# Exploring a minibinder's interface with a DUF4440 protein

The target is a DUF4440 domain-containing protein from Gammaproteobacteria, and the binder is a helical miniprotein of 65 residues.

Target sequence: MVSHTSKLCLQEAVNAASLQWQDAFNDGDARACAALYEEDAIMHAIPFGIYCGRETIQSFWQQLIKDGFSDITYLNTNIKVINEQQAVLTANWIMNKASGVIHKEMWVKQDDGSVKLSEDHFEAV

Starting binder: QAAGEISFEEFQAIFRRRFGRDFDPEEEEELRELWRELAEAPGADRPIKFPILLWQFRQILRARQ

Predicted structure:
Amino acid sequence: MVSHTSKLCLQEAVNAASLQWQDAFNDGDARACAALYEEDAIMHAIPFGIYCGRETIQSFWQQLIKDGFSDITYLNTNIKVINEQQAVLTANWIMNKASGVIHKEMWVKQDDGSVKLSEDHFEAV
Amino acid sequence: QAAGEISFEEFQAIFRRRFGRDFDPEEEEELRELWRELAEAPGADRPIKFPILLWQFRQILRARQ
Repeated sequence: MVSHTSKLCLQEAVNAASLQWQDAFNDGDARACAALYEEDAIMHAIPFGIYCGRETIQSFWQQLIKDGFSDITYLNTNIKVINEQQAVLTANWIMNKASGVIHKEMWVKQDDGSVKLSEDHFEAV
Repeated sequence: QAAGEISFEEFQAIFRRRFGRDFDPEEEEELRELWRELAEAPGADRPIKFPILLWQFRQILRARQ
């Protein structure tokens, strides 16, 4: 059971962290992008591959940035609170030379109160 | 040899198998440019870059339809 106030706080934290990720990517800062993932996070990046762990996830974002991908914006974002510690984000996304879907971002509350991704499942179309 | 690195012929064969067809000379030139990008990348980055190149080539083929 999740209280109304707790649900709103988690939603706000996830929305802020999602924007922080977008700002980091748009600044070309792959390390800052990766810092928003749990150390053991799993990223399903369709059709590119499956990337396990923060370091590998950082390498993927760094490569995408090097290849000239930029200016990502999420559209139609929906954040569903699952419990006091977890929320799922879905959205569409568009950037300068790609677009796609966020099938599932699992955001997890950390001991320090911040939120980090345990799972990131997206598709470029 | 360029041992430890993929040749253009090997690269092209993988792409032909992935896309299920041969490529015309203009498409082959595009493919050679992508291969050159892979060859210039640090070796540690190549496994991550390869699927990005596959996606990019798909976009190139789509634009020609």

The site on the target includes a helix bearing S59, F60, Q63, L64 and D67, strand residues F48, A98, A124 and V125, and loop residues P47, F69 and K97. The binder meets it mainly with its third helix.

Every structure and outcome here comes from computation, with nothing measured in a lab. Each variant makes one substitution in the parent, the best design up to that point, and is compared with it.

## I52->L

Binder I52, in the third helix, packs against target F48, F60, Q63, L64 and F69. Can its isomer leucine stand in?

Result: The variant ranks far lower, with no reliable binding pose. Leucine is just as hydrophobic but branches farther from the backbone, so shape probably matters here.

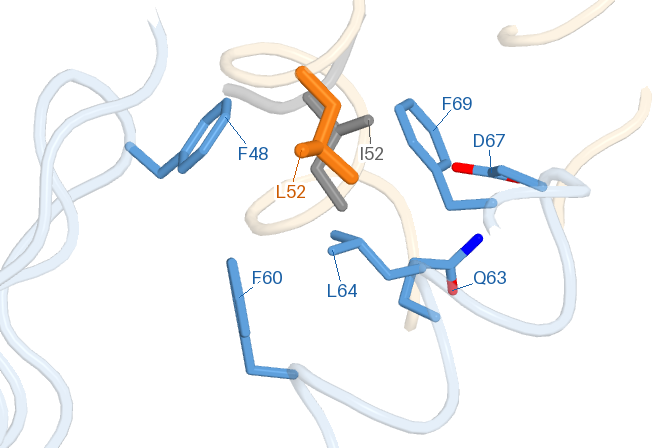
I52->L beside target F48, F60, L64 and F69, with the old side chain gray, the new one orange and target residues blue. In every panel, a dashed line is a polar contact in that particular model; a bond that most other predictions lack is treated as absent in the text.

## Q56->M

One turn along, binder Q56 only grazes target F69 and K97. What does a flexible, nonpolar methionine do?

Result: Predicted affinity is lower, and the complex has no dependable pose. The faint original contacts offer little explanation.

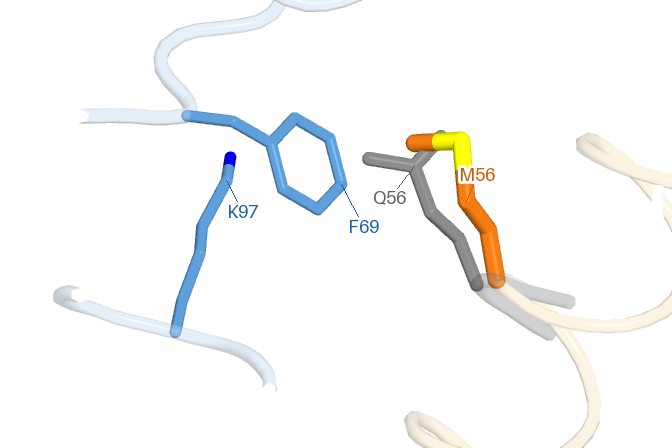
Q56->M overlaid on the parent's pose, near target F69 and K97.

## K49->E

Binder K49, also in the third helix, rests against target Q63 and forms a salt bridge with D67. What if its charge is reversed?

Result: This variant ranks lower and is not placed with confidence. Glutamate would bring a negative charge near target D67, so repulsion is a plausible cause.

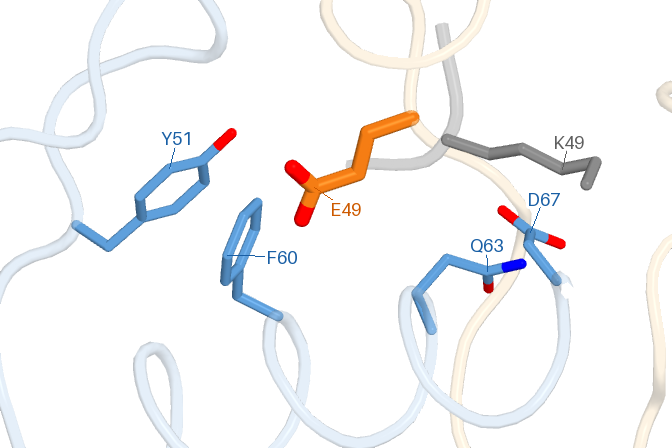
K49->E overlaid on the parent's pose, near target Q63 and D67.

## I52->T

Threonine shares isoleucine's branching but is smaller and polar. How does it suit binder I52's place among target F48, F60, L64 and F69?

Result: Predicted affinity is much lower, and no convincing pose emerges. A hydroxyl among these nonpolar groups would probably lack a partner, and the shorter side chain would leave a gap.

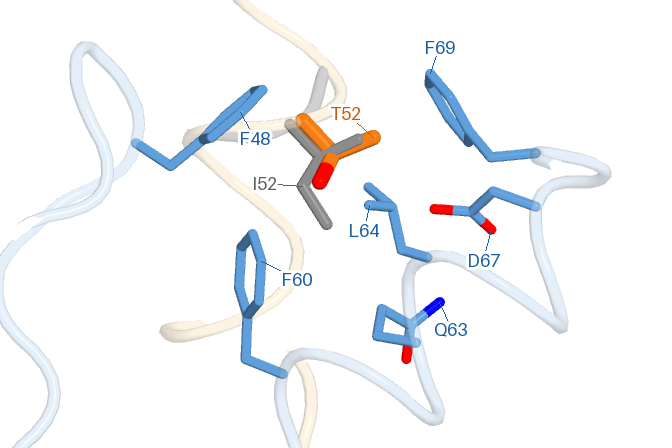
I52->T overlaid on the parent's pose, among target F48, F60, L64 and F69.

## K49->L

Binder K49 touches target Q63 and pairs with D67. What happens when leucine removes the charge altogether?

Result: The variant ranks far higher and becomes the parent. The salt bridge is gone, but L49 still packs against target Q63, and binder Q56 now packs against target F69. Exposed salt bridges often contribute little because water competes for both charges, and a compact, helix-favoring leucine may seat the helix better.

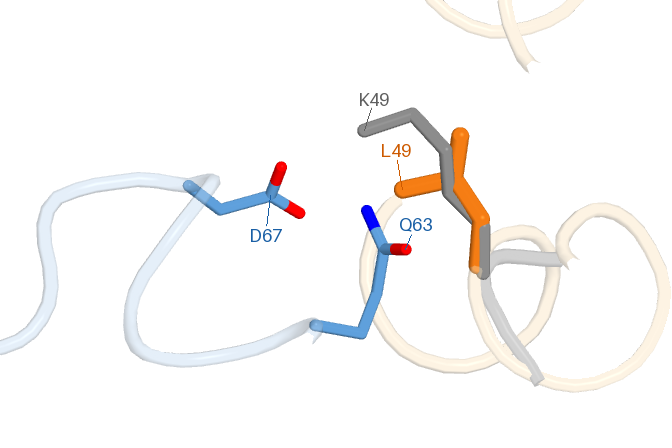
K49->L beside target Q63 and D67.

## I48->M

Binder I48, in the third helix, lies against S59, F60 and Q63 of the target's helix. Does a longer, unbranched side chain suit that spot?

Result: Predicted affinity falls sharply, leaving no trustworthy pose. Isoleucine's stiff, compact shape may fit this surface in a way that flexible methionine cannot.

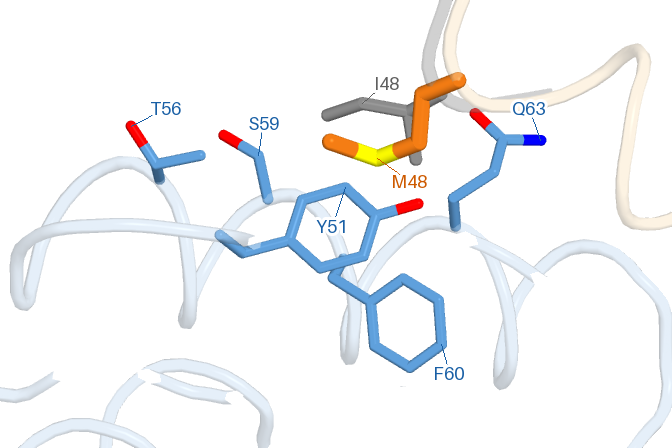
I48->M with target Y51, T56, S59, F60 and Q63.

## W55->L

Binder W55 reaches from the third helix to target P47, F48, F69, A98 and A124. Is leucine enough for this nonpolar patch?

Result: It ranks far lower, and the binder's placement is uncertain. Leucine probably covers too little of the patch, and it has no flat ring to present to the target's proline and phenylalanines.

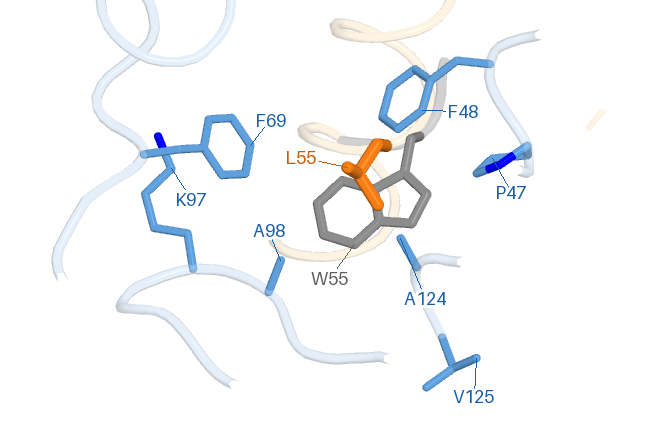
W55->L among target P47, F48, F69, A98 and A124.

## D45->I

Near the start of the third helix, binder D45 forms a salt bridge with target K66. How does a hydrophobic isoleucine fare?

Result: Predicted affinity is far lower, without a reliable pose. Isoleucine cannot form the bridge, but the cause may also lie within the binder, since aspartate often stabilizes the start of a helix.

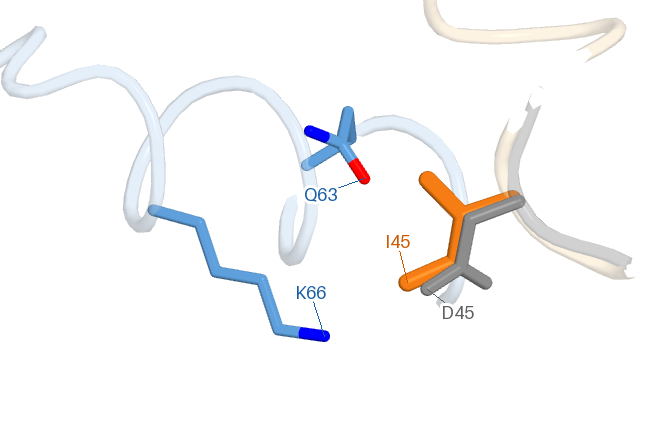
D45->I overlaid on the parent's pose, near target Q63 and K66.

## P51->Y

Binder P51, in the third helix, packs against target F48. What comes of offering that ring an aromatic partner?

Result: The variant ranks much lower and has no well-defined pose. Tyrosine may be too bulky, or the binder may depend on proline to shape its backbone here.

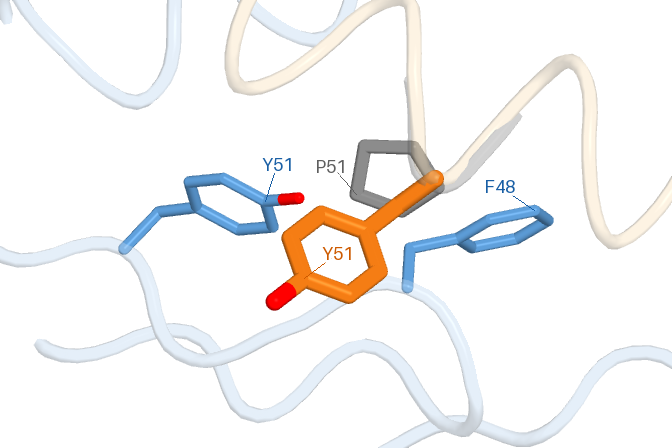
P51->Y overlaid on the parent's pose, near target F48 and Y51.

## W55->F

Binder W55 covers target P47, F48, F69, A98 and A124. How does a smaller aromatic ring compare?

Result: Predicted affinity is higher, and F55 is carried forward alongside L49. It keeps all five contacts and adds target V125, while binder I52 gains contact with target D67. A single ring seems to settle into the patch better than tryptophan while providing the flat face that leucine lacks.

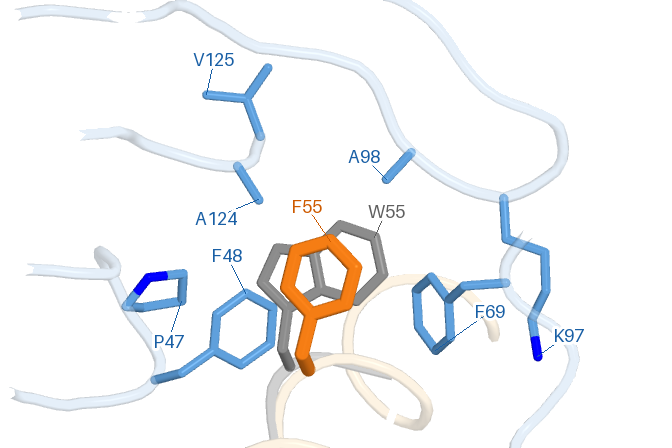
W55->F among target P47, F48, F69, A98, A124 and V125.

## L49->K

Binder L49 packs against target Q63. With F55 now in place, what does restoring the original lysine do?

Result: The ranking is far lower. Two salt bridges return, binder K49 with target D67 and binder D45 with target K66, while binder Q56 loses a hydrogen bond to D67. Leucine is thus favored in both backgrounds, and extra salt bridges do not guarantee higher predicted affinity.

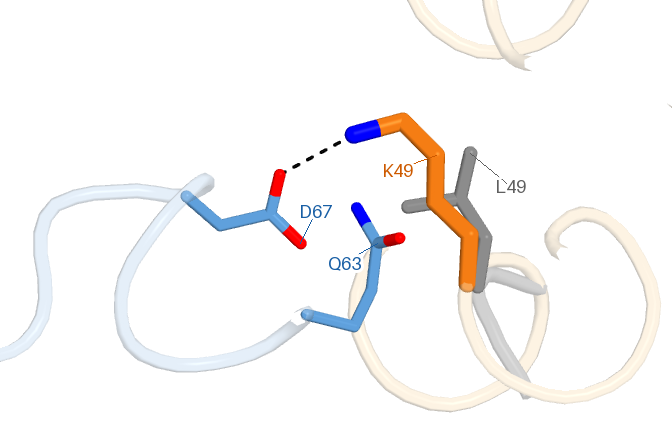
L49->K beside target Q63 and D67.

## L54->R

Binder L54 sits in the third helix and makes no consistent contact with the target. Can it take a charged arginine?

Result: Predicted affinity is much lower, and no credible pose remains. Target contacts do not explain this, though the leucine may support the binder's own fold.

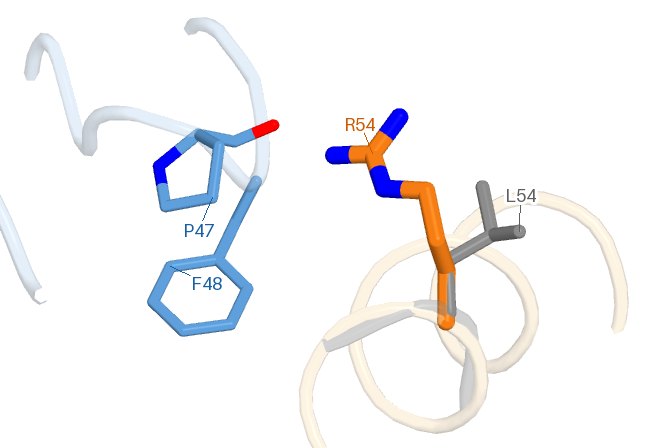
L54->R overlaid on the parent's pose, with target P47 and F48.

## E37->P

In the binder's second helix, E37 lies close to the similarly charged target D67. What is the effect of an uncharged proline?

Result: This variant ranks far lower, with its pose in doubt. Proline lacks the backbone NH that a helix needs for hydrogen bonding, so distortion probably outweighs any relief from repulsion.

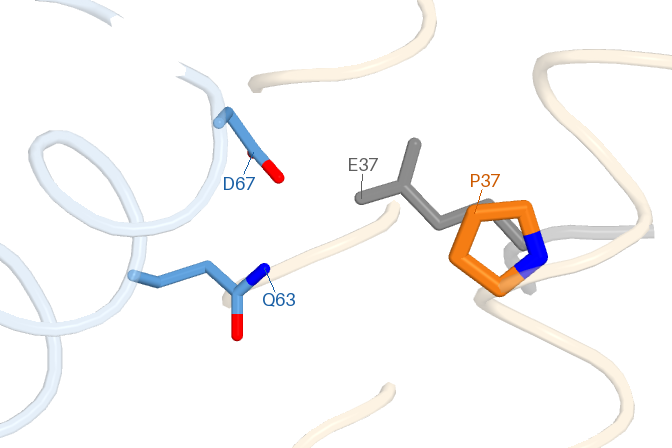
E37->P with target Q63 and D67.

## R58->E

Farther along the third helix, binder R58 just brushes target A124 and V125. Does reversing its charge matter?

Result: Predicted affinity is about the same, and the parent keeps R58. E58 makes no lasting contact with the target, which suggests a peripheral position with little charge preference.

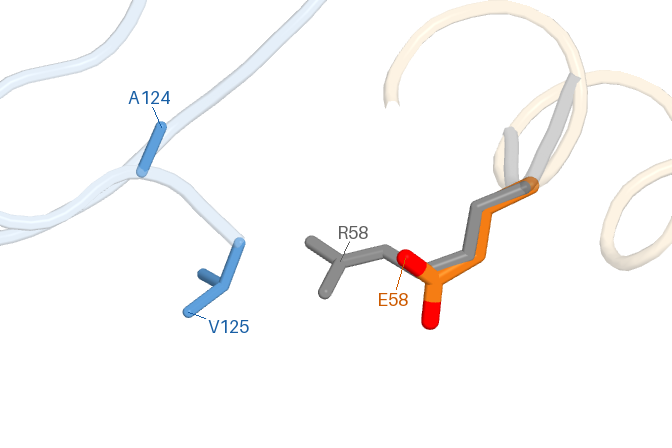
R58->E near target A124 and V125.

## D45->Y

In the current parent, binder D45 has no salt bridge and only skims target Q63. What would a large aromatic do here?

Result: It ranks far lower. Y45 hardly reaches target S59, and contacts shift elsewhere. Binder E37 and Q59 gain hydrogen bonds to target Q63 and the K97 backbone, respectively. Binder I48 loses contact with target Q63, and binder Q56 trades its hydrogen bonds to target D67 and K97 for packing against D67. Since this parent has no bridge to lose, aspartate's value may lie in shaping the binder.

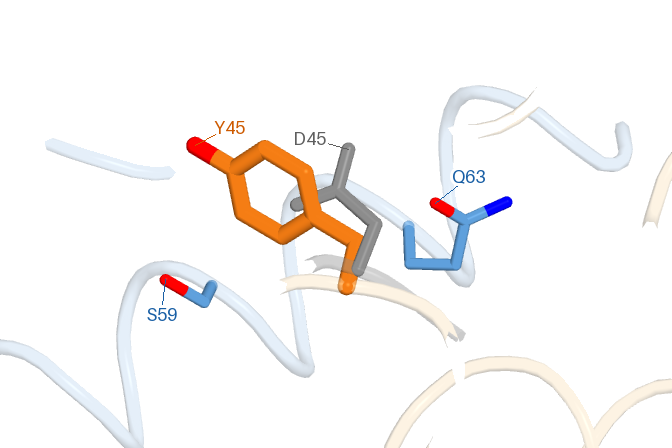
D45->Y near target S59 and Q63.

## Q56->Y

Binder Q56 now hydrogen-bonds to target D67 and K97 and packs against F69. How does tyrosine handle these mixed surroundings?

Result: Predicted affinity is lower. Y56 packs against target F69 and K97 but makes neither hydrogen bond. Binder I48 gains contact with target Y51, and binder Q59 bonds to the target's K97 backbone. The bulky ring may fit too awkwardly to repay the lost bonds.

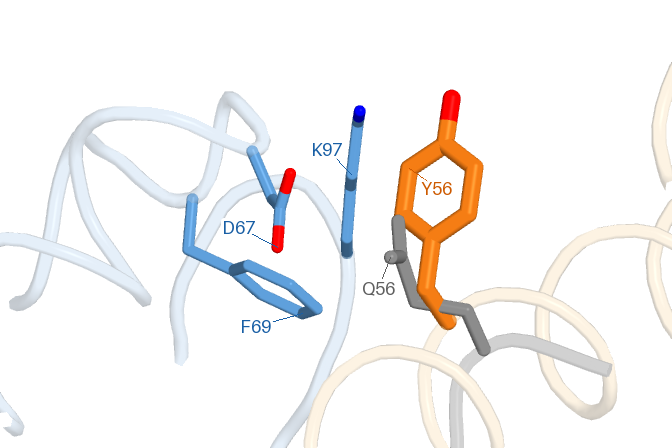
Q56->Y beside target D67, F69 and K97.

## Q56->L

Leucine is smaller than tyrosine and entirely nonpolar. What happens when it replaces binder Q56, with its bonds to target D67 and K97 and its contact with F69?

Result: The variant ranks higher and takes over as the parent. L56 gives up both hydrogen bonds but keeps the packing against target F69, and binder Q59 bonds to the target's K97 backbone. Tyrosine brings that backbone bond too, so leucine's compact fit is the likelier reason. Methionine's lower rank, though in the starting design, also suggests that hydrophobicity alone is not enough.

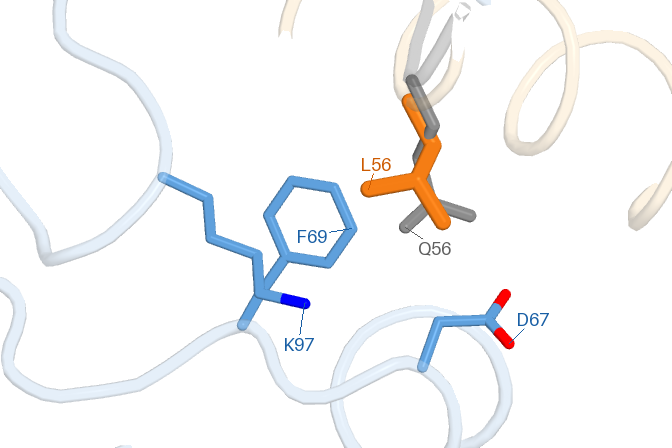
Q56->L beside target D67, F69 and K97.

## I52->A

Binder I52 currently contacts target F48, F60, Q63, L64 and D67. Can a small, helix-favoring alanine serve instead?

Result: Predicted affinity drops steeply, and the pose is unreliable. A lone methyl group probably leaves a cavity at the center of the interface.

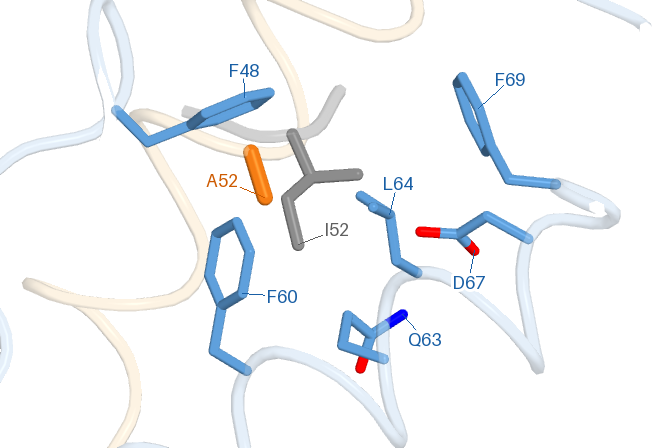
I52->A among target F48, F60, Q63, L64 and D67.

## P51->Y with F55 and L56

Binder P51 still packs against target F48, but the parent has since acquired F55 and L56. How does tyrosine fare in this setting?

Result: Again it ranks far lower, with no dependable pose. The repeat suggests a local need for proline's size or backbone geometry.

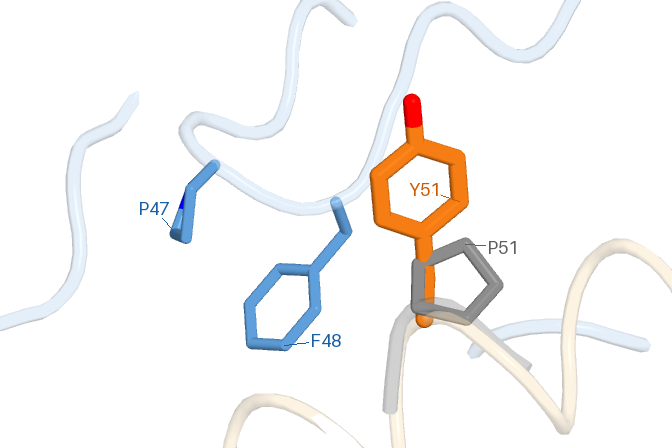
P51->Y overlaid on the parent's pose, near target P47 and F48.

## What this target wants

The best design combines K49->L, W55->F and Q56->L. It ranks far higher than the start, and its interface is predicted with confidence.

Final binder: QAAGEISFEEFQAIFRRRFGRDFDPEEEEELRELWRELAEAPGADRPILFPILLFLFRQILRARQ

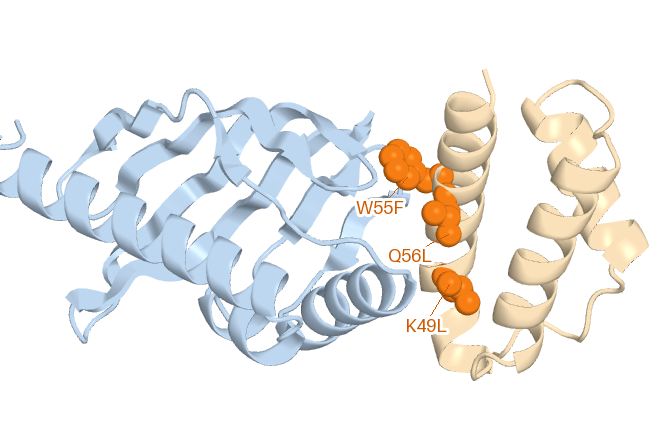
The whole final complex, with the target pale blue, the binder pale orange and side chains that differ from the start as orange spheres.

The predictions favor closely fitted nonpolar side chains along the binder's third helix. At the center, isoleucine at binder position 52 packs against target F48, F60 and L64, where leucine, threonine and alanine all rank far lower. Position 55 favors a single aromatic ring over the target patch of P47, F48, F69, A98, A124 and V125.

Around these, the preferred binder residues are isoleucine at 48 against target S59 and F60, proline at 51 against target F48, and leucines at 49 and 56 against target Q63 and F69, respectively. Hydrogen bonds from binder E37 to target Q63 and from binder Q59 to the target's K97 backbone complete the modelled interface.

The predictions argue against either charge at binder position 49, methionine at 48, tyrosine at 51 or 56, and proline at 37. They also favor keeping binder D45 and L54 despite their scant contact with the target, while position 58 accepts either charge. At this site, shape appears to count for more than added salt bridges.